# A nanobody against a STAS/SEC14 domain protein

Let's start with the surface our nanobody covers: a stretch of helices and neighboring loops, where hydrophobic side chains lie among charged ones. It belongs to a STAS/SEC14 domain-containing protein from Oceanospirillum.

Here is the target: MIEYLDIGVEKAVAYRISGKISQGEMHDVLKTIAGRIDQFGEVYLYQEVESLGGVEFEAMLEKIKFLIRQGISDIHKVVVITDKQWLHRVVELEDKLLPHTKLCSFIMEEKDQAVSFLADDG

And here is the starting nanobody: DVQLVESGGGVVQPGGSLRLSCVASGYTSSIDSYGWYRQAPGKEREKVAHIRKDGTTNYADSAKGRFTISRDESKNTVYLQMNSLRPEDTAAYYCRALRIRDISFYWGQGTLVTVSS

Co-folded model of the target and the binder:
Amino acid sequence: MIEYLDIGVEKAVAYRISGKISQGEMHDVLKTIAGRIDQFGEVYLYQEVESLGGVEFEAMLEKIKFLIRQGISDIHKVVVITDKQWLHRVVELEDKLLPHTKLCSFIMEEKDQAVSFLADDG
Amino acid sequence: DVQLVESGGGVVQPGGSLRLSCVASGYTSSIDSYGWYRQAPGKEREKVAHIRKDGTTNYADSAKGRFTISRDESKNTVYLQMNSLRPEDTAAYYCRALRIRDISFYWGQGTLVTVSS
């Protein structure tokens, strides 16, 4: 399930993932990202990963990575908020592989720091 | 489905001007926006300017006040007017088209701009 969030950052697409993601939900997120790119010429991603339901999250990650490669500088900042240690490691590795995107992860206690990271225009 | 061809690059002195052109062909009626991007040697490709189908524009801070993106729909052409050019504007400039409906991105091959003292 994907629940959209308002974090007070205009360029951001913000959402919480809980369990299984449907194909419709995945498509809606990707289309929303493209819309922000159209509206602002760039987009930030804010993702709270509360729980996961199998392979659909991996498919969504691959589609987002595809968009990063197509948009190069359009997906400018990406944050992942999670208490899952393996996901922090994934973010660390992907940050090294995606030099055009500012990619960072935070624990659930650090949501305010994640919002500040996206809101910092520097 | 959509093809983009840039032109207008060249060598210019600091303070000079160039106009880049991006000619779009194919199924262009469904394109929602166009953008100009640039990549300097050893640097990341970055947005310069963006124009939506309704004429709304957006600029990177480095381009504001010096560059103007515009569109001639009758010629399927997007322009980047670059004024007050500086050595740091030296880069390959790329045109990009975006279709939101199917999340499609189209890129041109690039045109080289060199600003040398």

Every structure and outcome here is a computed prediction, untested at the bench. Numbering runs sequentially along each chain, without an antibody scheme.

At the outset, the binder's S33, H50 and R52 gather around target D38, while its Y37 and R96 engage target D74. Its third binding loop, CDR3, lays L98, I100, I103 and F105 against the helices. Each variant is built on the best design so far, which I'll call the baseline.

## R101E

Here's the takeaway for R101E: predicted binding improves. This CDR3 arginine has no stable partner, and the glutamate only grazes target H27 and K31. Elsewhere, binder K47 and H50 lose hydrogen bonds to the target backbone, so the contacts don't readily explain the gain. We carry R101E forward.

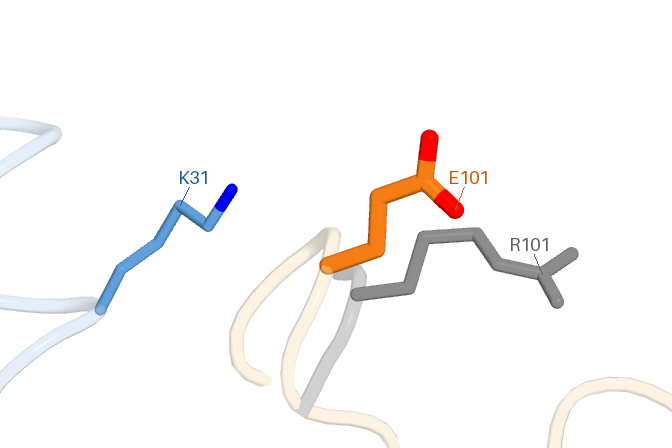
R101E beside target K31, with the old side chain gray, the new one orange and the target blue. The close-ups each come from a single predicted structure, whose polar contacts are dashed; the text goes by what most predictions agree on, which may be fewer bonds.

## T56V and I103V

Against the baseline, T56V with I103V is predicted to leave binding about the same. Position 56, in CDR2, makes no lasting contact either way. At 103, the smaller valine still reaches target L30, K31 and L67. Binder E101 gains a salt bridge to target K31, while F105 loses touch with target Q70. Neither replacement is kept.

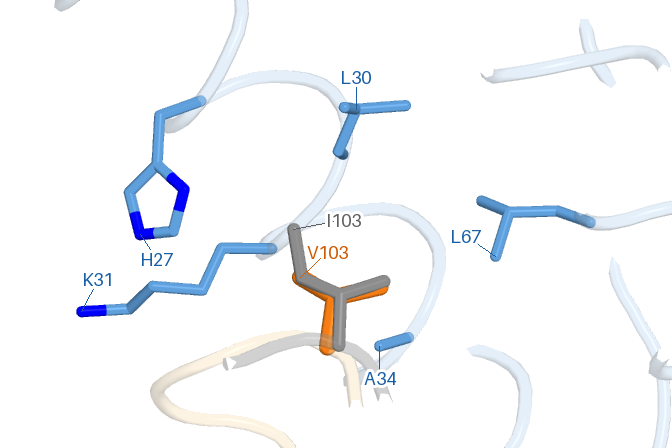
I103V among target H27, L30, K31, A34 and L67.

## R96H, L98G, I103L and F105N

Our model estimates that R96H, L98G, I103L and F105N together sharply diminish binding. It cannot place this variant reliably, so we reason from the old contacts. Gone are the arginine that pairs with target D74 and the leucine and phenylalanine that cover target I37. Any of those losses could matter. The baseline stands.

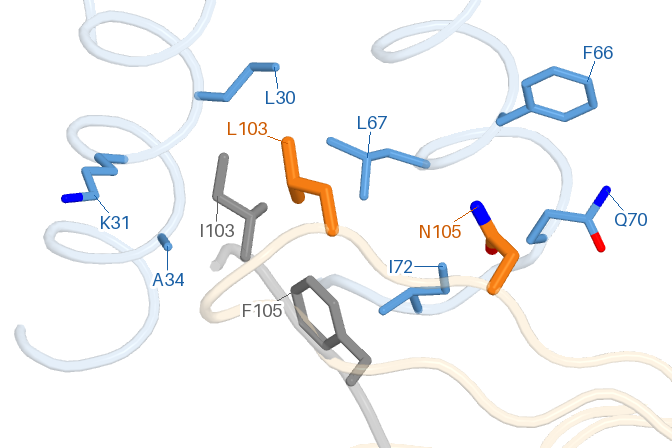
I103L and F105N with target L30, K31, L67 and Q70.

## D32N and I100V

For D32N with I100V, the message is that predicted binding improves. Position 32, in CDR1, skims target D38 before and after, so removing its negative charge may ease repulsion. Valine at 100 keeps isoleucine's contacts with target A34, G35 and D38, and binder H50 regains its hydrogen bond to that aspartate's backbone. We can't divide the credit, and both replacements stay.

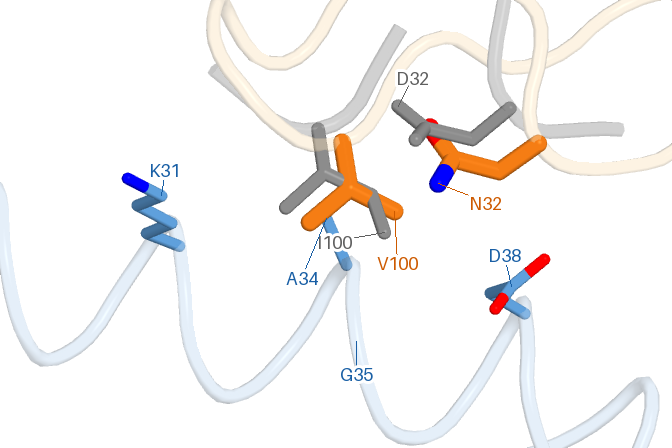
I100V and D32N near target K31, A34, G35 and D38.

## S33K, R52Y, L98W and I103W

Compared with the baseline, S33K, R52Y, L98W and I103W are predicted to make a far poorer binder. No trustworthy arrangement emerges. In the baseline, S33 hydrogen-bonds to target D38 and R52 forms a salt bridge with it. Changing both may disrupt that network, while the tryptophans may crowd the helices. We keep none of them.

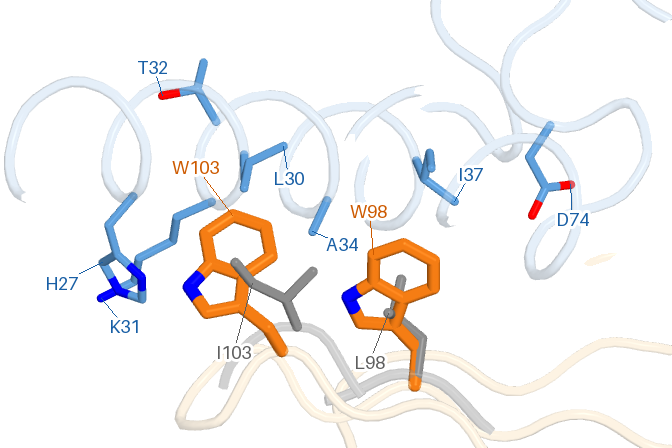
I103W and L98W, laid onto the baseline's pose, near target L30, K31, A34 and I37.

## L98F, V100L, E101Y and F105S

By our model's estimate, L98F, V100L, E101Y and F105S greatly weaken binding. The new contacts are uncertain. Binder positions 98 and 100, which sit against the helix carrying target D38, both grow, while 105 loses the ring that covers target I37 and L67. A poorer hydrophobic fit is plausible, and the baseline stays.

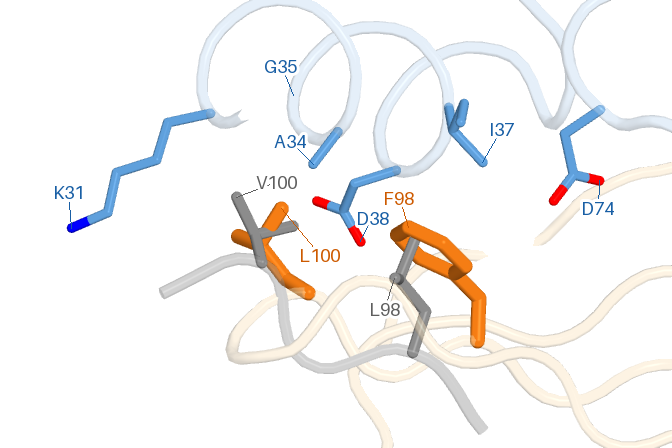
V100L and L98F with target A34, G35, I37 and D38.

## N32D, R96A, L98I and F105W

The upshot for N32D, R96A, L98I and F105W: predicted binding deteriorates badly. There is no dependable complex to inspect. Still, alanine cannot reproduce R96's salt bridge to target D74, a negative charge returns near target D38, and the side chains over target I37 change shape. We set this variant aside.

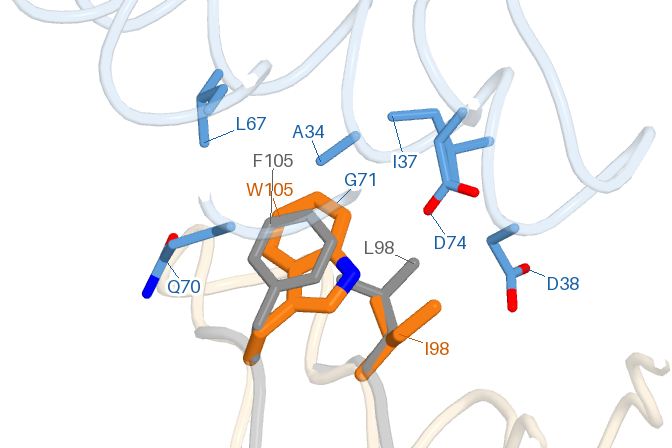
F105W and L98I near target I37, D38, L67 and Q70.

## V100K

Against the baseline, V100K alone is predicted to give a much poorer binder. The valine nestles against target A34, G35 and D38, where alanine and glycine let it approach the helix closely. With lysine, the model finds no convincing placement. I infer that a long, charged side chain suits this close contact poorly. Valine stays.

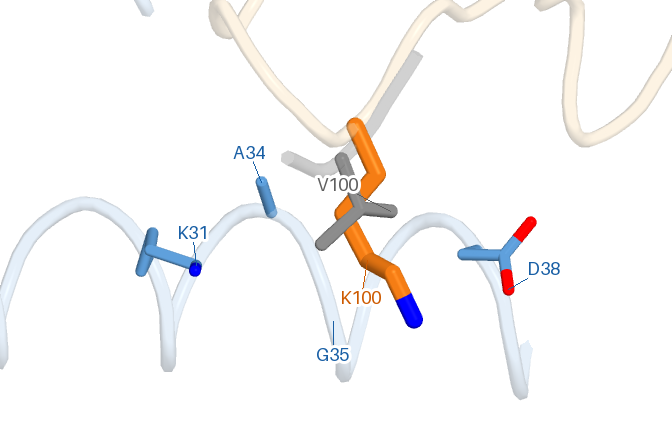
V100K beside target K31, A34, G35 and D38.

## S29E, N58I and S104I

Our model estimates that S29E, N58I and S104I boost binding. Positions 29 and 104 have no steady partner before or after. In CDR2, however, N58 only brushes target Q39 and F40, whereas isoleucine rests against F40. Hydrophobic packing on that aromatic residue is a plausible explanation, though it isn't tested alone. All three join the baseline.

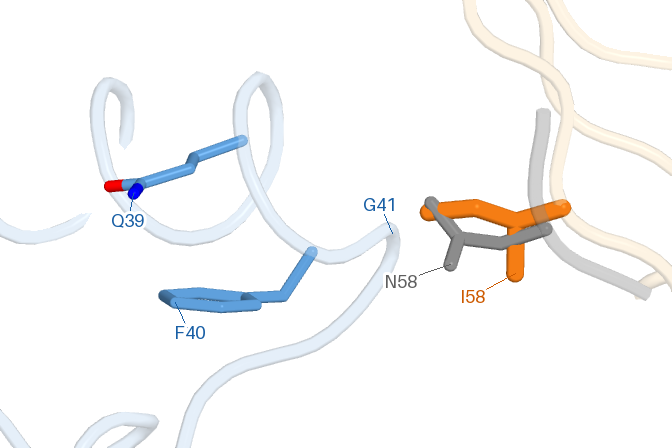
N58I with target Q39, F40 and G41.

## N32Y, R96Q and I103W

Here's the result for N32Y, R96Q and I103W: modelled binding falls steeply. We get no reliable view of the new interface. Glutamine lacks the charge that R96 offers target D74, and bulky rings replace smaller side chains next to target D38 and L30. The cause remains unresolved, and we keep the baseline.

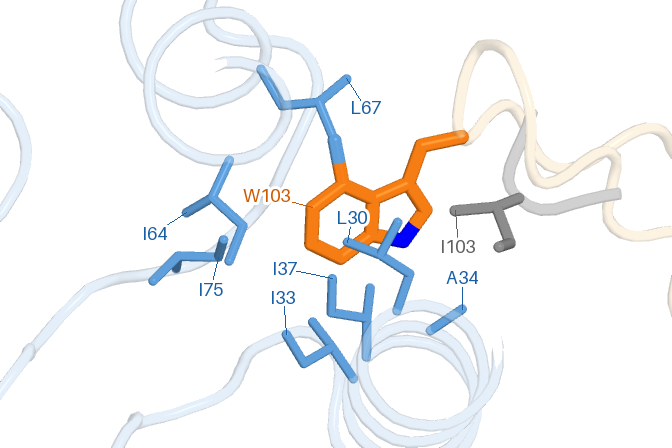
I103W among target L30, I33, A34, I37 and L67.

## I103L

Relative to the baseline, I103L is expected to make a poorer binder. Isoleucine touches target L30, K31 and L67, while leucine keeps the first two and loses L67. These side chains are the same size, so shape seems to matter: branching next to the backbone may help position 103 span the patch. We discard the leucine.

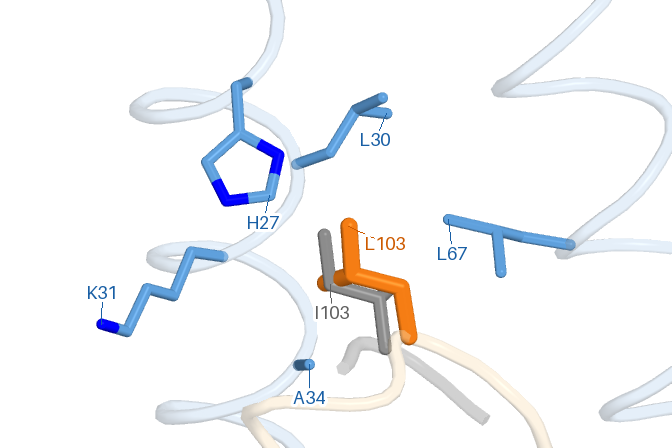
I103L near target H27, L30, K31, A34 and L67.

## T56V, R99N, E101K and I103V

The model estimates that T56V, R99N, E101K and I103V strengthen binding. Positions 56 and 99 make no stable contact either way, and V103 preserves the packing against target L30, K31 and L67. Position 101 gives up a salt bridge to target K31. Binder R52 also loses its salt bridge to target D38, and its hydrogen bond shifts from that residue's backbone to target Q39's.

So the contacts offer no clear explanation. T56V with I103V changes little in an earlier background, but that doesn't settle their role here. We carry all four forward.

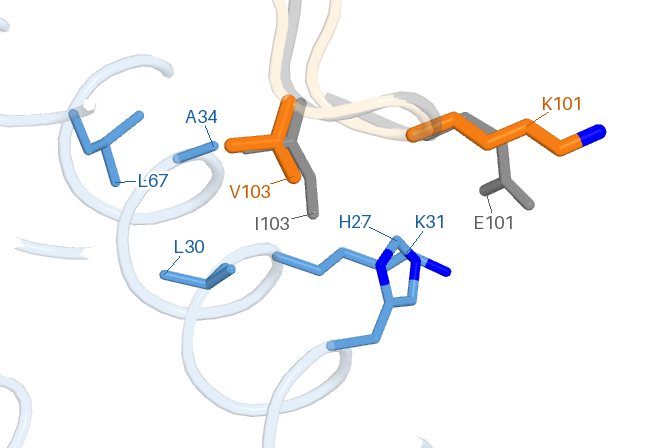
I103V and E101K with target H27, L30, K31 and L67.

## R52N, L98I and V100Y

The takeaway for R52N, L98I and V100Y: predicted binding deteriorates severely. N52 still meets target D38 but loses the arginine's hold on target Q39. I98 loses target D38 and scarcely reaches target I37. Y100 exchanges target D38 for K31, and binder H50 also stops packing against D38. Together, these suggest a loosened grip around the aspartate. The baseline is unchanged.

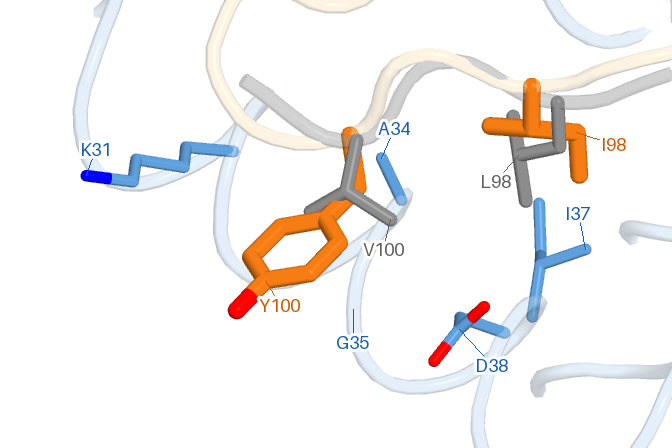
V100Y and L98I beside target K31, A34, G35, I37 and D38.

## S33G, R52F, R96K and V100I

Set against the baseline, S33G, R52F, R96K and V100I are predicted to leave a far weaker binder. Its position on the target is uncertain. Glycine and phenylalanine remove the side-chain groups that hydrogen-bond to target D38 and Q39, and lysine, though positive, may not meet target D74 as arginine does. Isoleucine at 100 fits in earlier designs, making it a less likely culprit. None is kept.

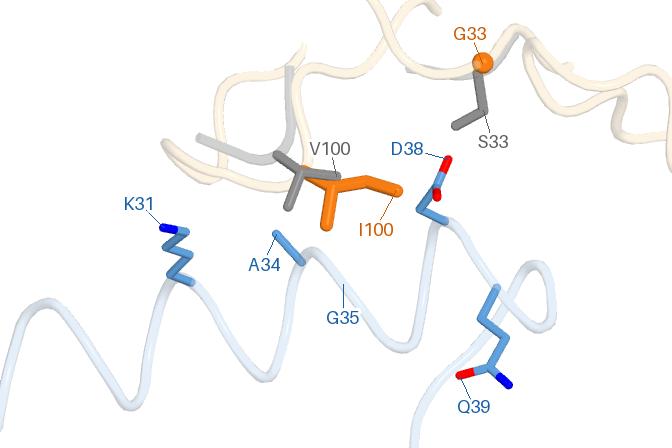
V100I and S33G, laid onto the baseline's pose, near target A34, G35, D38 and Q39.

## I58L and R96H

Our model estimates that I58L with R96H diminishes binding. Leucine still lies against target F40, but histidine, shorter than arginine and mostly neutral, loses the salt bridge to target D74. The binder's framework residues R45 and W107 also lose contacts with target I72 and Q70, respectively. That points toward R96H without isolating it. We stay with the baseline.

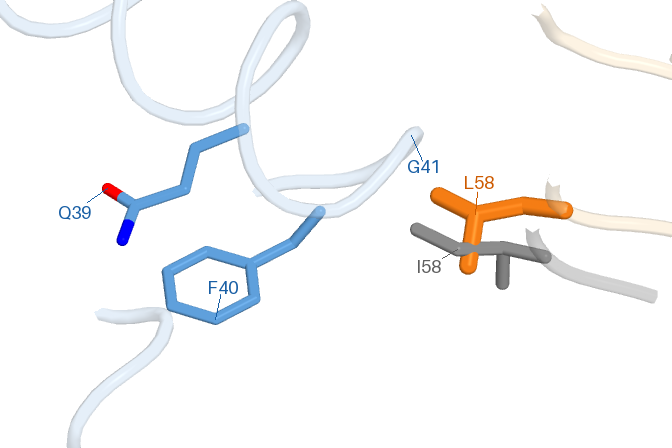
I58L with target Q39, F40 and G41.

## E29S, N32D and K101E

For E29S, N32D and K101E, the message is that predicted binding holds roughly steady. Position 29 still has no partner, and 32 still grazes target D38. E101 makes a salt bridge to target K31 and a backbone hydrogen bond to target H27, yet the combination brings no net gain. These replacements are not kept.

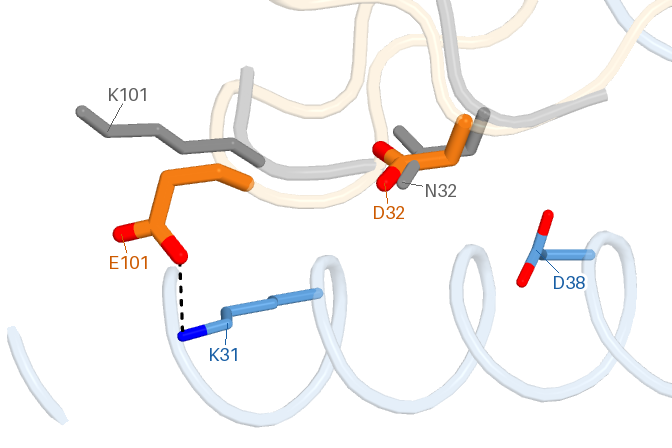
K101E and N32D near target K31 and D38.

## The replacements carried forward

The best design overall carries S29E, D32N, T56V, N58I, R99N, I100V, R101K, I103V and S104I. It is predicted to bind far better than the start, and its interface is modelled with confidence.

Here is its sequence: DVQLVESGGGVVQPGGSLRLSCVASGYTESINSYGWYRQAPGKEREKVAHIRKDGVTIYADSAKGRFTISRDESKNTVYLQMNSLRPEDTAAYYCRALNVKDVIFYWGQGTLVTVSS

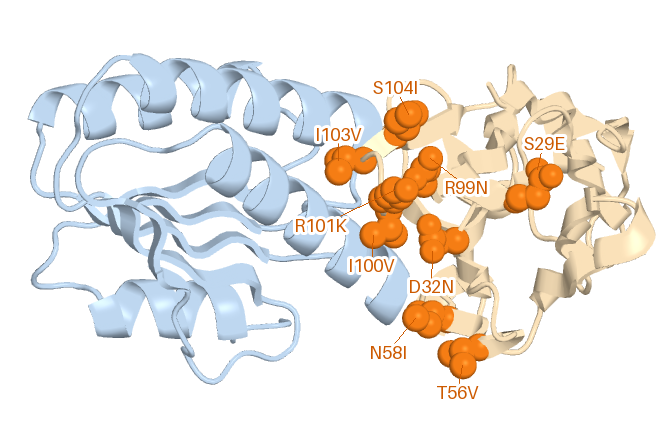
The whole final complex, with the target pale blue, the binder pale orange and side chains that differ from the start as orange spheres.

So what does this target want from a binder? The predictions favor polar partners for its aspartates. Binder S33, H50 and R52 surround target D38, with R52 bonding to the backbone of target Q39, while binder Y37 and R96 hold target D74.

They also favor closely fitted hydrophobic side chains: leucine at 98 and phenylalanine at 105 over target I37, a compact valine at 100 against target A34 and G35, and valine or isoleucine at 103 spanning target L30 and L67. Isoleucine at 58 appears to extend the packing to target F40. Binder position 101 accommodates either charge.

The clearest things to avoid are lysine at 100 and leucine at 103, each predicted to weaken binding on its own. Every variant that replaces R96, L98 or F105, or puts an aromatic ring at 100 or 103, also fares worse, though always alongside other changes. The predictions therefore favor preserving those anchors and keeping bulk away from the helices.